A surface made almost entirely of loops posed a mixed chemical problem: a binder had to cover aromatic rings while also accommodating charged side chains, threonine hydroxyls and exposed backbone. The surface belonged to an NAD-dependent epimerase/dehydratase domain-containing protein from a Poribacteria bacterium.

Target sequence: MNILITSAASDLAQELASTLSGEHQIRLTDLVDVETDLEFVRSDLGHDEATNKLVQGIDAIVHVAQLPPSVLAESSQPENTEIDFQTRCTYNLLMAAVEENVPRAIYASTLHLFDSHDEEWTVTEVWRPRPSTDASILSKYLGEFTCREFAREGHMKIACLRLGTLITAEAAANQPFDSTWLEMNDAVHAFECALNTSGERRWEIYHIQSEFPNSRFFINKAKASLEFNPQFSV

The starting design, an 84-residue minibinder: GMSYKELVKKAKKLNKLGRKGKLEEAKEILEEIIEKAEEVNEELAELVKRKLEEVNEDNVFEVAVDVLDAVLEAASKDPDYKED

Predicted complex (target, then binder):
């Protein structure tokens, strides 16, 4: 497949590109320049012909949707920048994708949508998020709403992966256990599963984290529907 | 509806008990959920009865999660139910 991966400066996008480039043609994009041997196009995801060209010939979009920390640090209004990126920029990307007949996207959301819920509860995809007014969390929920509407209109199939707290196995060994961890290899595996799943519905939400006993987030939907098989343990 | 509000409250209590592995307390709440569900949603009541028959020390966590999901899904179809 020809795969566009957004937020190329992020660790997740780099690990996805490294793994997927063995079997797929990868195009990377970000708001900032990224040093890479893969095809890279700098883009602000504007409402313009450059965004249409960015998605031309793409079979699937992996919208990692992570702003570079430098962009946030330089912003005079970082909350507005986060909301704008997850809403307006996601809208522009998906509108261009529809116009260019891109059939699929995967949106990287967050399990932190549930941070305000009682931590004693075990949460599933049936639960209604309560993101609060934290702009970094609220913006992901607004991004989910944006993606859902494009999927409902039937022009694209969109999988929403609500990711746990990303961590490497090495970093996890040097920190107190966090039951919301999603180890990097497990994260990449979840995206591979979502890319390889045929017959998926127009819009689906999957909770994705590494598997721990009695964890706060129940991942059985991803295990059953995507064949997600997380391997990380502590 | 108000009847789904009570069911959701009971099923959230069940969720906490199941996470802690409290099998006997979970069974008591499951029986209460069945009784209430029989008043408003026979299909939900039958599902929860099957879960009560299956529940044990090894699966109480998963049973509790599945029952709360079933209750929430049923409640979401009732236009009178408002999630708190």
């Amino acid at each position: 497949m020809n795969i566009l991966i957004t937020s190329a400066a992020s660790d997740l996008a780099q690990e996805l590109a490294s793994t997927l480039s063995g079997e797929h043609q990868i195009r990377l994009t970000d708001l900032v320049d990224v040093e890479t041997d893969l095809e890279f196009v700098r883009s602000d995801l504007g409402h313009d012909e450059a965004t249409n060209k960015l998605v031309q010939g793409i079979d699937a979009i992996v919208h990692v949707a992570q702003l570079p920390p430098s962009v946030l640090a330089e912003s005079s209004q970082p909350e507005n920048t986060e909301i704008d990126f997850q809403t307006r920029c996601t809208y522009n990307l998906l509108m261009a994708a529809v116009e260019e007949n891109v059939p699929r996207a995967i949106y990287a959301s967050t399990l932190h949508l549930f941070d305000s819920h009682d931590e004693e509860w075990t949460v599933t995809e049936v639960w209604r998020p309560r993101p609060s007014t934290d702009a970094s969390i609220l913006s992901k929920y607004l991004g989910e709403f944006t993606c859902r509407e494009f999927a409902r209109e039937g022009h694209m199939k969109i999988a929403c992966l609500r990711l746990g707290t990303l961590i490497t196995a090495e970093a996890a060994a040097n920190q107190p256990f966090d039951s919301t961890w999603l180890e990097m290899n497990d994260a990449v595996h979840a995206f591979e599963c979502a890319l390889n799943t045929s017959g998926e519905r127009r819009w689906e939400i999957y909770h994705i984290q590494s598997e721990f006993p009695n964890s706060r987030f129940f991942i059985n939907k991803a295990k059953a529907s995507l064949e997600f098989n997380p391997q990380f343990s502590v | 509806g108000m009847s789904y509000k009570e069911l959701v409250k009971k099923a959230k209590k069940l969720n906490k008990l199941g996470r802690k592995g409290k099998l006997e307390e979970a069974k008591e709440i499951l029986e209460e959920i069945i009784e209430k569900a029989e008043e408003v949603n026979e299909e939900l009541a039958e599902l929860v009865k099957r879960k009560l028959e299956e529940v044990n020390e090894d699966n109480v966590f998963e049973v509790a999660v599945d029952v709360l999901d079933a209750v929430l899904e049923a409640a979401s179809k009732d236009p009178d139910y408002k999630e708190d």

The binder's helix 1 lay against the target loop around E120, W121 and T122, while its helix 4 ran from target F218 across to V126 and W127. All structures were predicted by computer, and the outcomes were calculated from their interfaces rather than measured.

Trial 1, N15L, made the modelled interaction much weaker than in the starting design. Binder N15, on helix 1, had rested against target T122 and hydrogen-bonded to its backbone. With leucine there was no reliable placement of the binder, possibly because a hydrocarbon side chain left that backbone group without a partner.

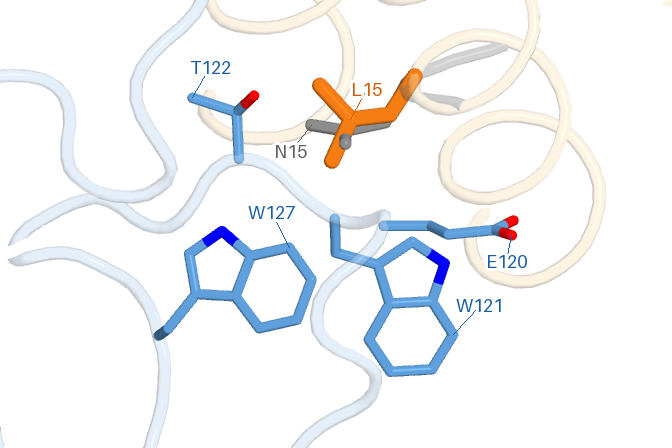
N15L laid onto the earlier design's pose, with the old side chain gray, the new one orange and target E120, W121, T122 and W127 blue. The close-ups each come from a single predicted structure, whose polar contacts are dashed; a bond that most other predictions lack is treated as absent in the text.

In trial 2, D66R+L72A also weakened the predicted interaction greatly. On helix 4, binder D66 had only grazed target F218, whereas L72 had covered target V126 and W127. Losing that nonpolar cover was a plausible cause, but the pose was uncertain and the charge reversal could have contributed.

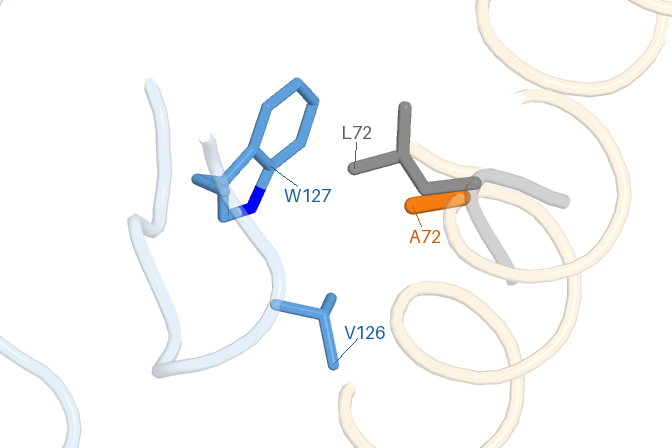
L72A beside target V126 and W127.

K12Y, in trial 3, gave a weaker modelled interaction. This helix 1 lysine had lain against target W121 and W127, and the variant could not be placed with confidence. A flexible, positively charged chain may have suited the electron-rich indoles better than a rigid ring did.

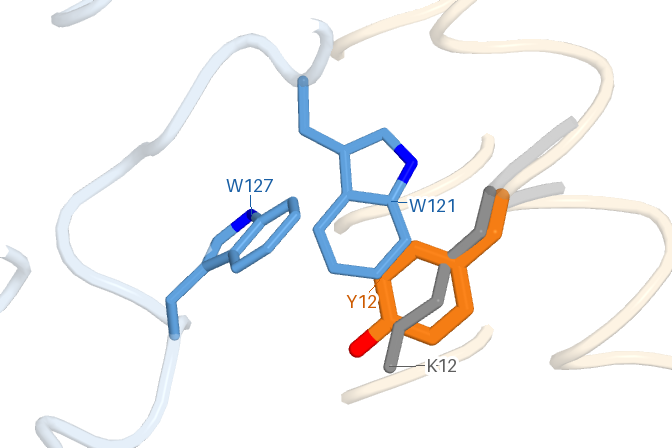
K12Y with target W121 and W127.

Trial 4 introduced K77A, and the computed interaction stayed about the same. Neither side chain at this helix 4 position kept up any contact with the target. The mutation was not retained.

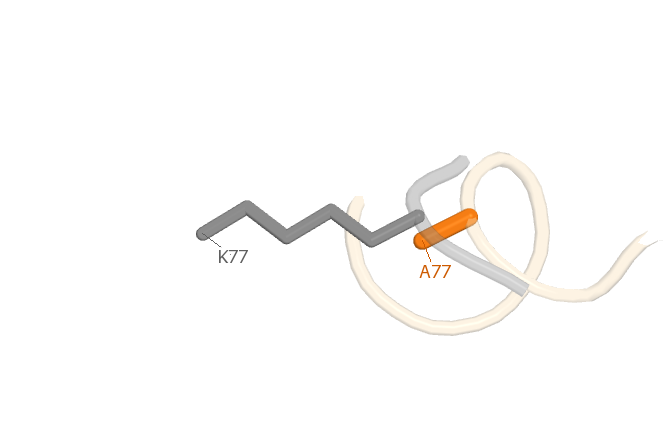
K77A, with no target residue close enough to draw.

With K12E+F61D in trial 5, the modelled interaction became far weaker. Binder K12 had touched the target's tryptophans, and F61 on helix 4 had sat against target T122, N214 and F218. No dependable pose emerged. Carboxylates are costly to strip of water beside aromatic rings, so either mutation could have been responsible.

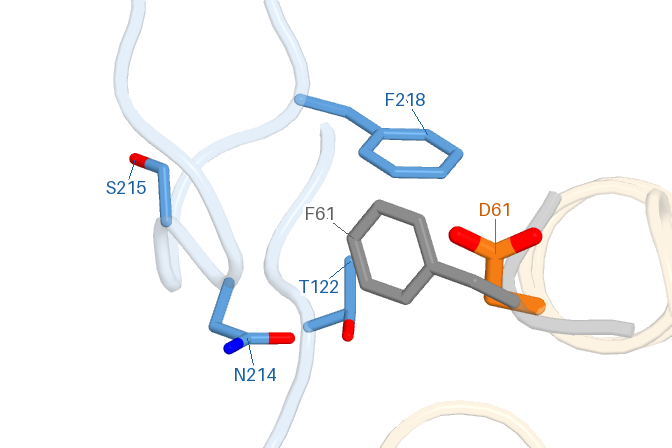
F61D among target T122, N214, S215 and F218.

Trial 6, N41D, left the predicted interaction essentially unchanged. This binder loop residue had no lasting contact with the target as either amide or acid, and the starting design remained the running best.

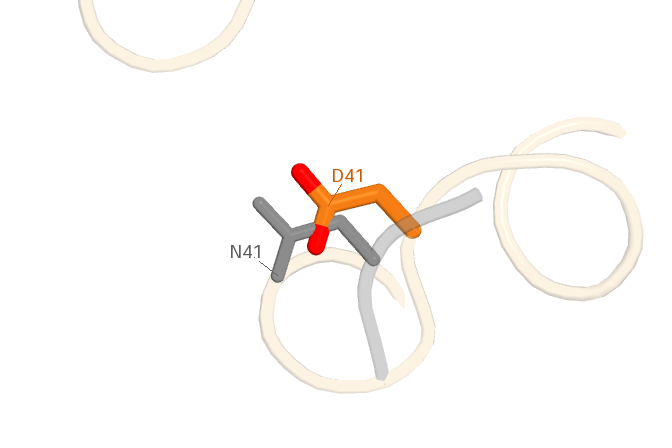
N41D, with no target residue within drawing distance.

E62V in trial 7 likewise made little difference to the modelled interaction and was not kept. Valine leaned on target F218 from helix 4, as glutamate had, which suggested that this contact did not depend on charge.

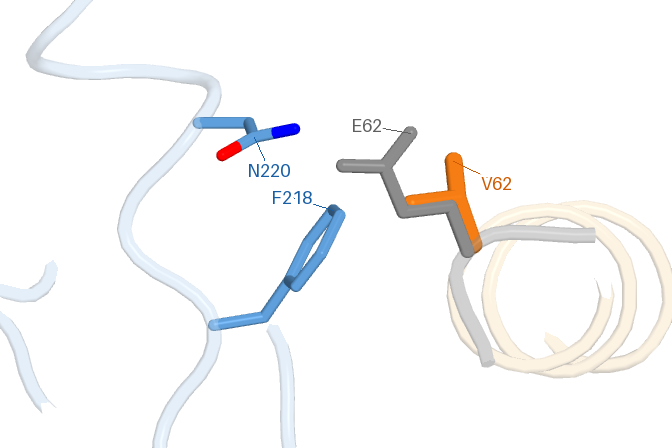
E62V near target F218 and N220.

Trial 8 combined N15S+E83Q, and the computed interaction weakened. Binder N15 had bonded to the backbone of target T122, and E83, in the binder's tail, had rested on target R128. Serine shortened one side chain and glutamine neutralized the other, but with the two changed together and the pose unresolved, their effects could not be separated.

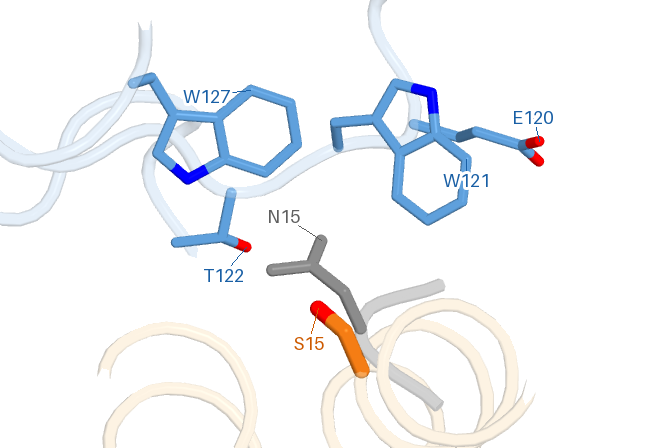
N15S with target E120, W121, T122 and W127.

In trial 9, L68E weakened the modelled interaction sharply. The helix 4 leucine had lain against target W127, and the glutamate variant had no trustworthy pose. The likely difficulty was pressing a negative charge against the indole ring.

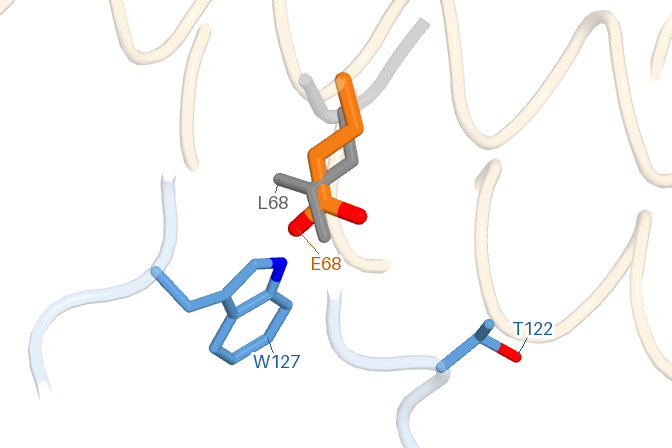
L68E beside target T122 and W127.

V65L+L72P, in trial 10, produced a far weaker predicted interaction. Binder V65 had fitted against target T122 and F218, and L72 against target V126 and W127. Leucine may have crowded the first site, and proline, lacking a backbone NH, may have distorted helix 4, but the complex was too uncertain to tell.

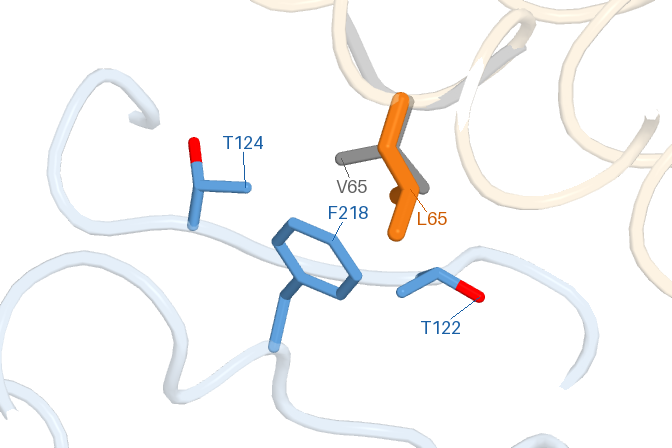
V65L laid onto the earlier design's pose, with target T122, T124 and F218.

Trial 11, F61H, made the modelled interaction much stronger. Histidine kept the phenylalanine's contacts with target T122, N214 and F218 and added a hydrogen bond to T122. An imidazole apparently suited this partly polar patch, offering both a flat ring for packing and a nitrogen for the threonine hydroxyl. This variant became the running best.

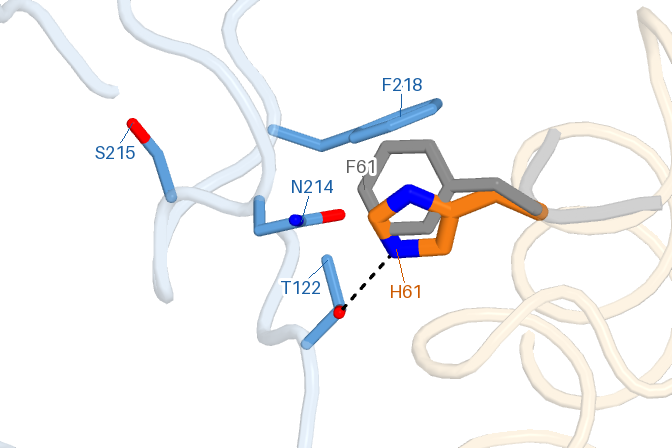
F61H among target T122, N214, S215 and F218.

H61S followed in trial 12 and weakened the computed interaction relative to that new running best. Serine lost both the histidine's hydrogen bond and its packing, presumably for lack of reach. Binder R19 also changed partners, trading hydrogen bonds to the backbone of target E119, E120 and W121 for ones to T122 and the S215 backbone. Histidine stayed.

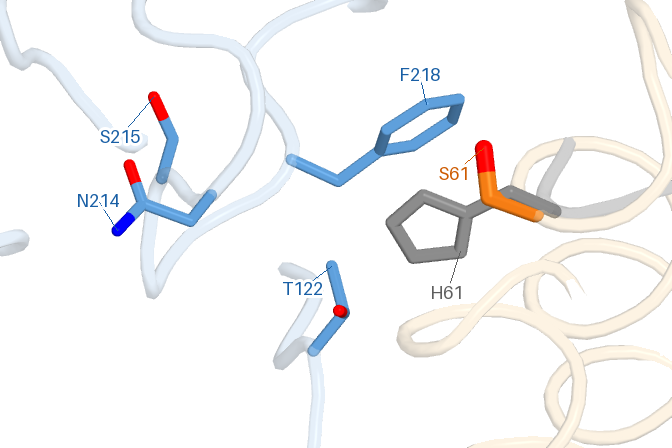
H61S among target T122, N214, S215 and F218.

In trial 13, K12D+K20E left the modelled interaction far weaker. Binder K12 had been touching target W121, and K20, further along helix 1, had formed a salt bridge with target E120. The variant found no convincing pose, consistent with repulsion between the new acids and an acidic target loop, although neither mutation was tested alone.

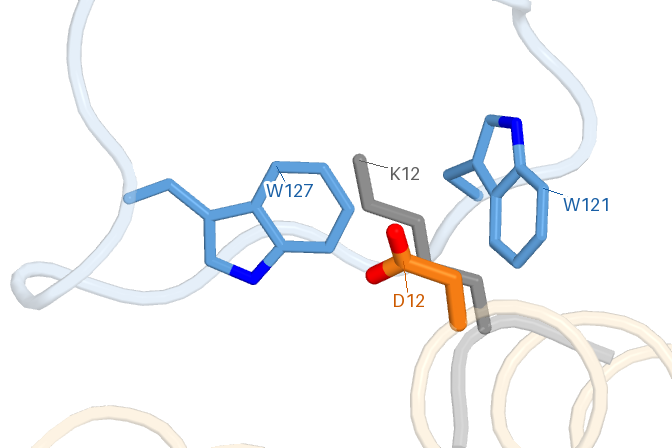
K12D with target W121 and W127.

Trial 14 introduced R19D, and the predicted interaction weakened drastically. From helix 1, the arginine had hydrogen-bonded to the backbone of target E119, E120, W121 and N214 while lying against E120 and R216. The variant could not be reliably positioned, probably because a short, negative aspartate could not replace a long hydrogen-bond donor bridging these loops.

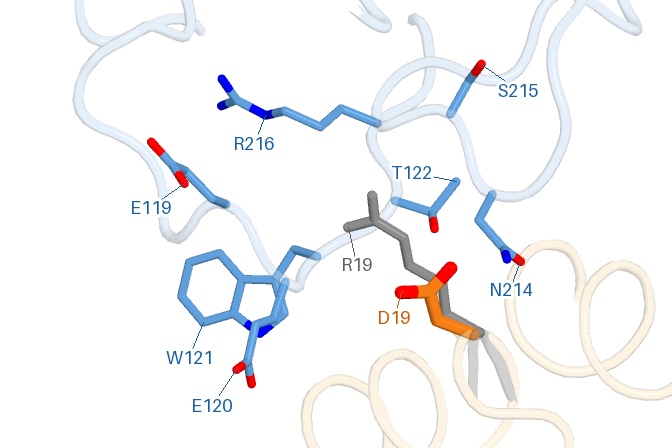
R19D laid onto the earlier design's pose, with target E119 to T122 and N214 to R216.

I33V+L68A, in trial 15, strengthened the modelled interaction greatly, and both mutations entered the running best. Binder position 33, on helix 2, had no persistent target contact before or after. Alanine at 68 gave up the leucine's contact with target W127, and binder L72 came off target V126. In exchange, binder N15 now packed against W127 and binder D69 hydrogen-bonded to it. The smaller, uncharged side chain may have let these neighbours close in on the indole, though an internal adjustment from I33V could also have mattered.

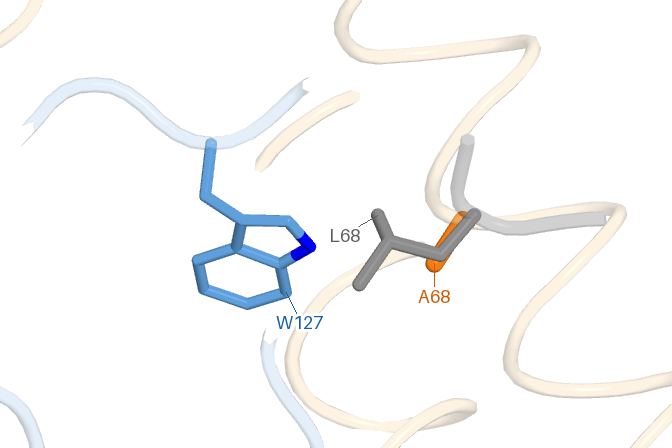
L68A beside target W127.

With K16R in trial 16, the computed interaction stayed about level with the running best. The helix 1 lysine had formed a salt bridge with target D118 and touched D118, E120 and W121. Arginine made salt bridges to both acids but packed only against E120, while the backbone of binder K12 gained a hydrogen bond to target W121. Gains and losses seemed to cancel, and lysine was kept.

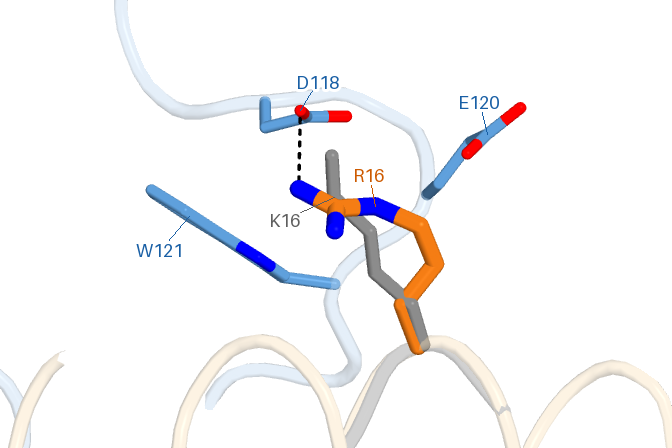
K16R with target D118, E120 and W121.

Trial 17, N15S+E73I, gave a much weaker modelled interaction. Serine preserved the hydrogen bond to the target T122 backbone but lost the asparagine's packing against W121, T122 and W127. On helix 4, I73 settled against target V126, which glutamate had only brushed, and L72 regained its own contact there. Meanwhile, binder K16 stopped packing against target D118, and binder R19 lost its bond to the target W121 backbone. A looser helix 1 may have outweighed the gains at V126, but the result could not be assigned to either mutation alone.

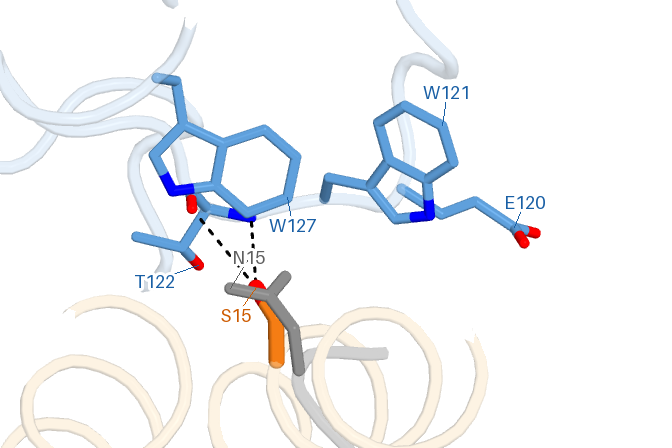
N15S beside target E120, W121, T122 and W127.

The best design overall came from trial 15 and carried I33V+F61H+L68A. Its interface was confidently predicted, and its modelled interaction was far stronger than that of the starting design.

Final sequence: GMSYKELVKKAKKLNKLGRKGKLEEAKEILEEVIEKAEEVNEELAELVKRKLEEVNEDNVHEVAVDVADAVLEAASKDPDYKED

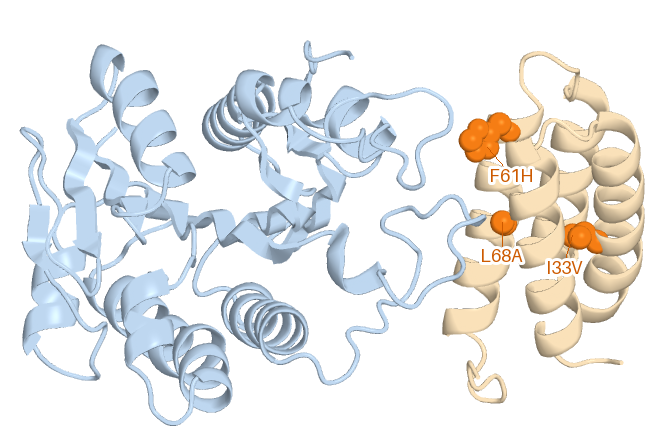
The whole final complex, with the target pale blue, the binder pale orange and side chains that differ from the start as orange spheres.

The predictions favored a binder with a basic, hydrogen-bonding face on helix 1. That meant arginine at 19 to reach the backbone of the target's loops, asparagine at 15 to bond to the target T122 backbone while touching the tryptophans, and lysine at 12 to lie against those rings. Positive charges at binder positions 16 and 20 met target D118 and E120, with lysine and arginine about equivalent at 16.

On helix 4, the clearest preference was for histidine at 61, a ring able both to pack against target F218 and to hydrogen-bond to T122. Binder V65 and L72 supplied nonpolar contact, and D69 accepted hydrogen bonds from target T124 and W127. A small alanine at 68 was favored, at least together with valine at 33, while binder positions 41, 62 and 77 tolerated the substitutions tried.

The predictions argued against acids at binder positions 19 and 68, leucine at 15, tyrosine at 12 and serine at 61. Acids at 12, 20 and 61, serine at 15, and alanine or proline at 72 also looked best avoided, although that evidence came only from paired mutations.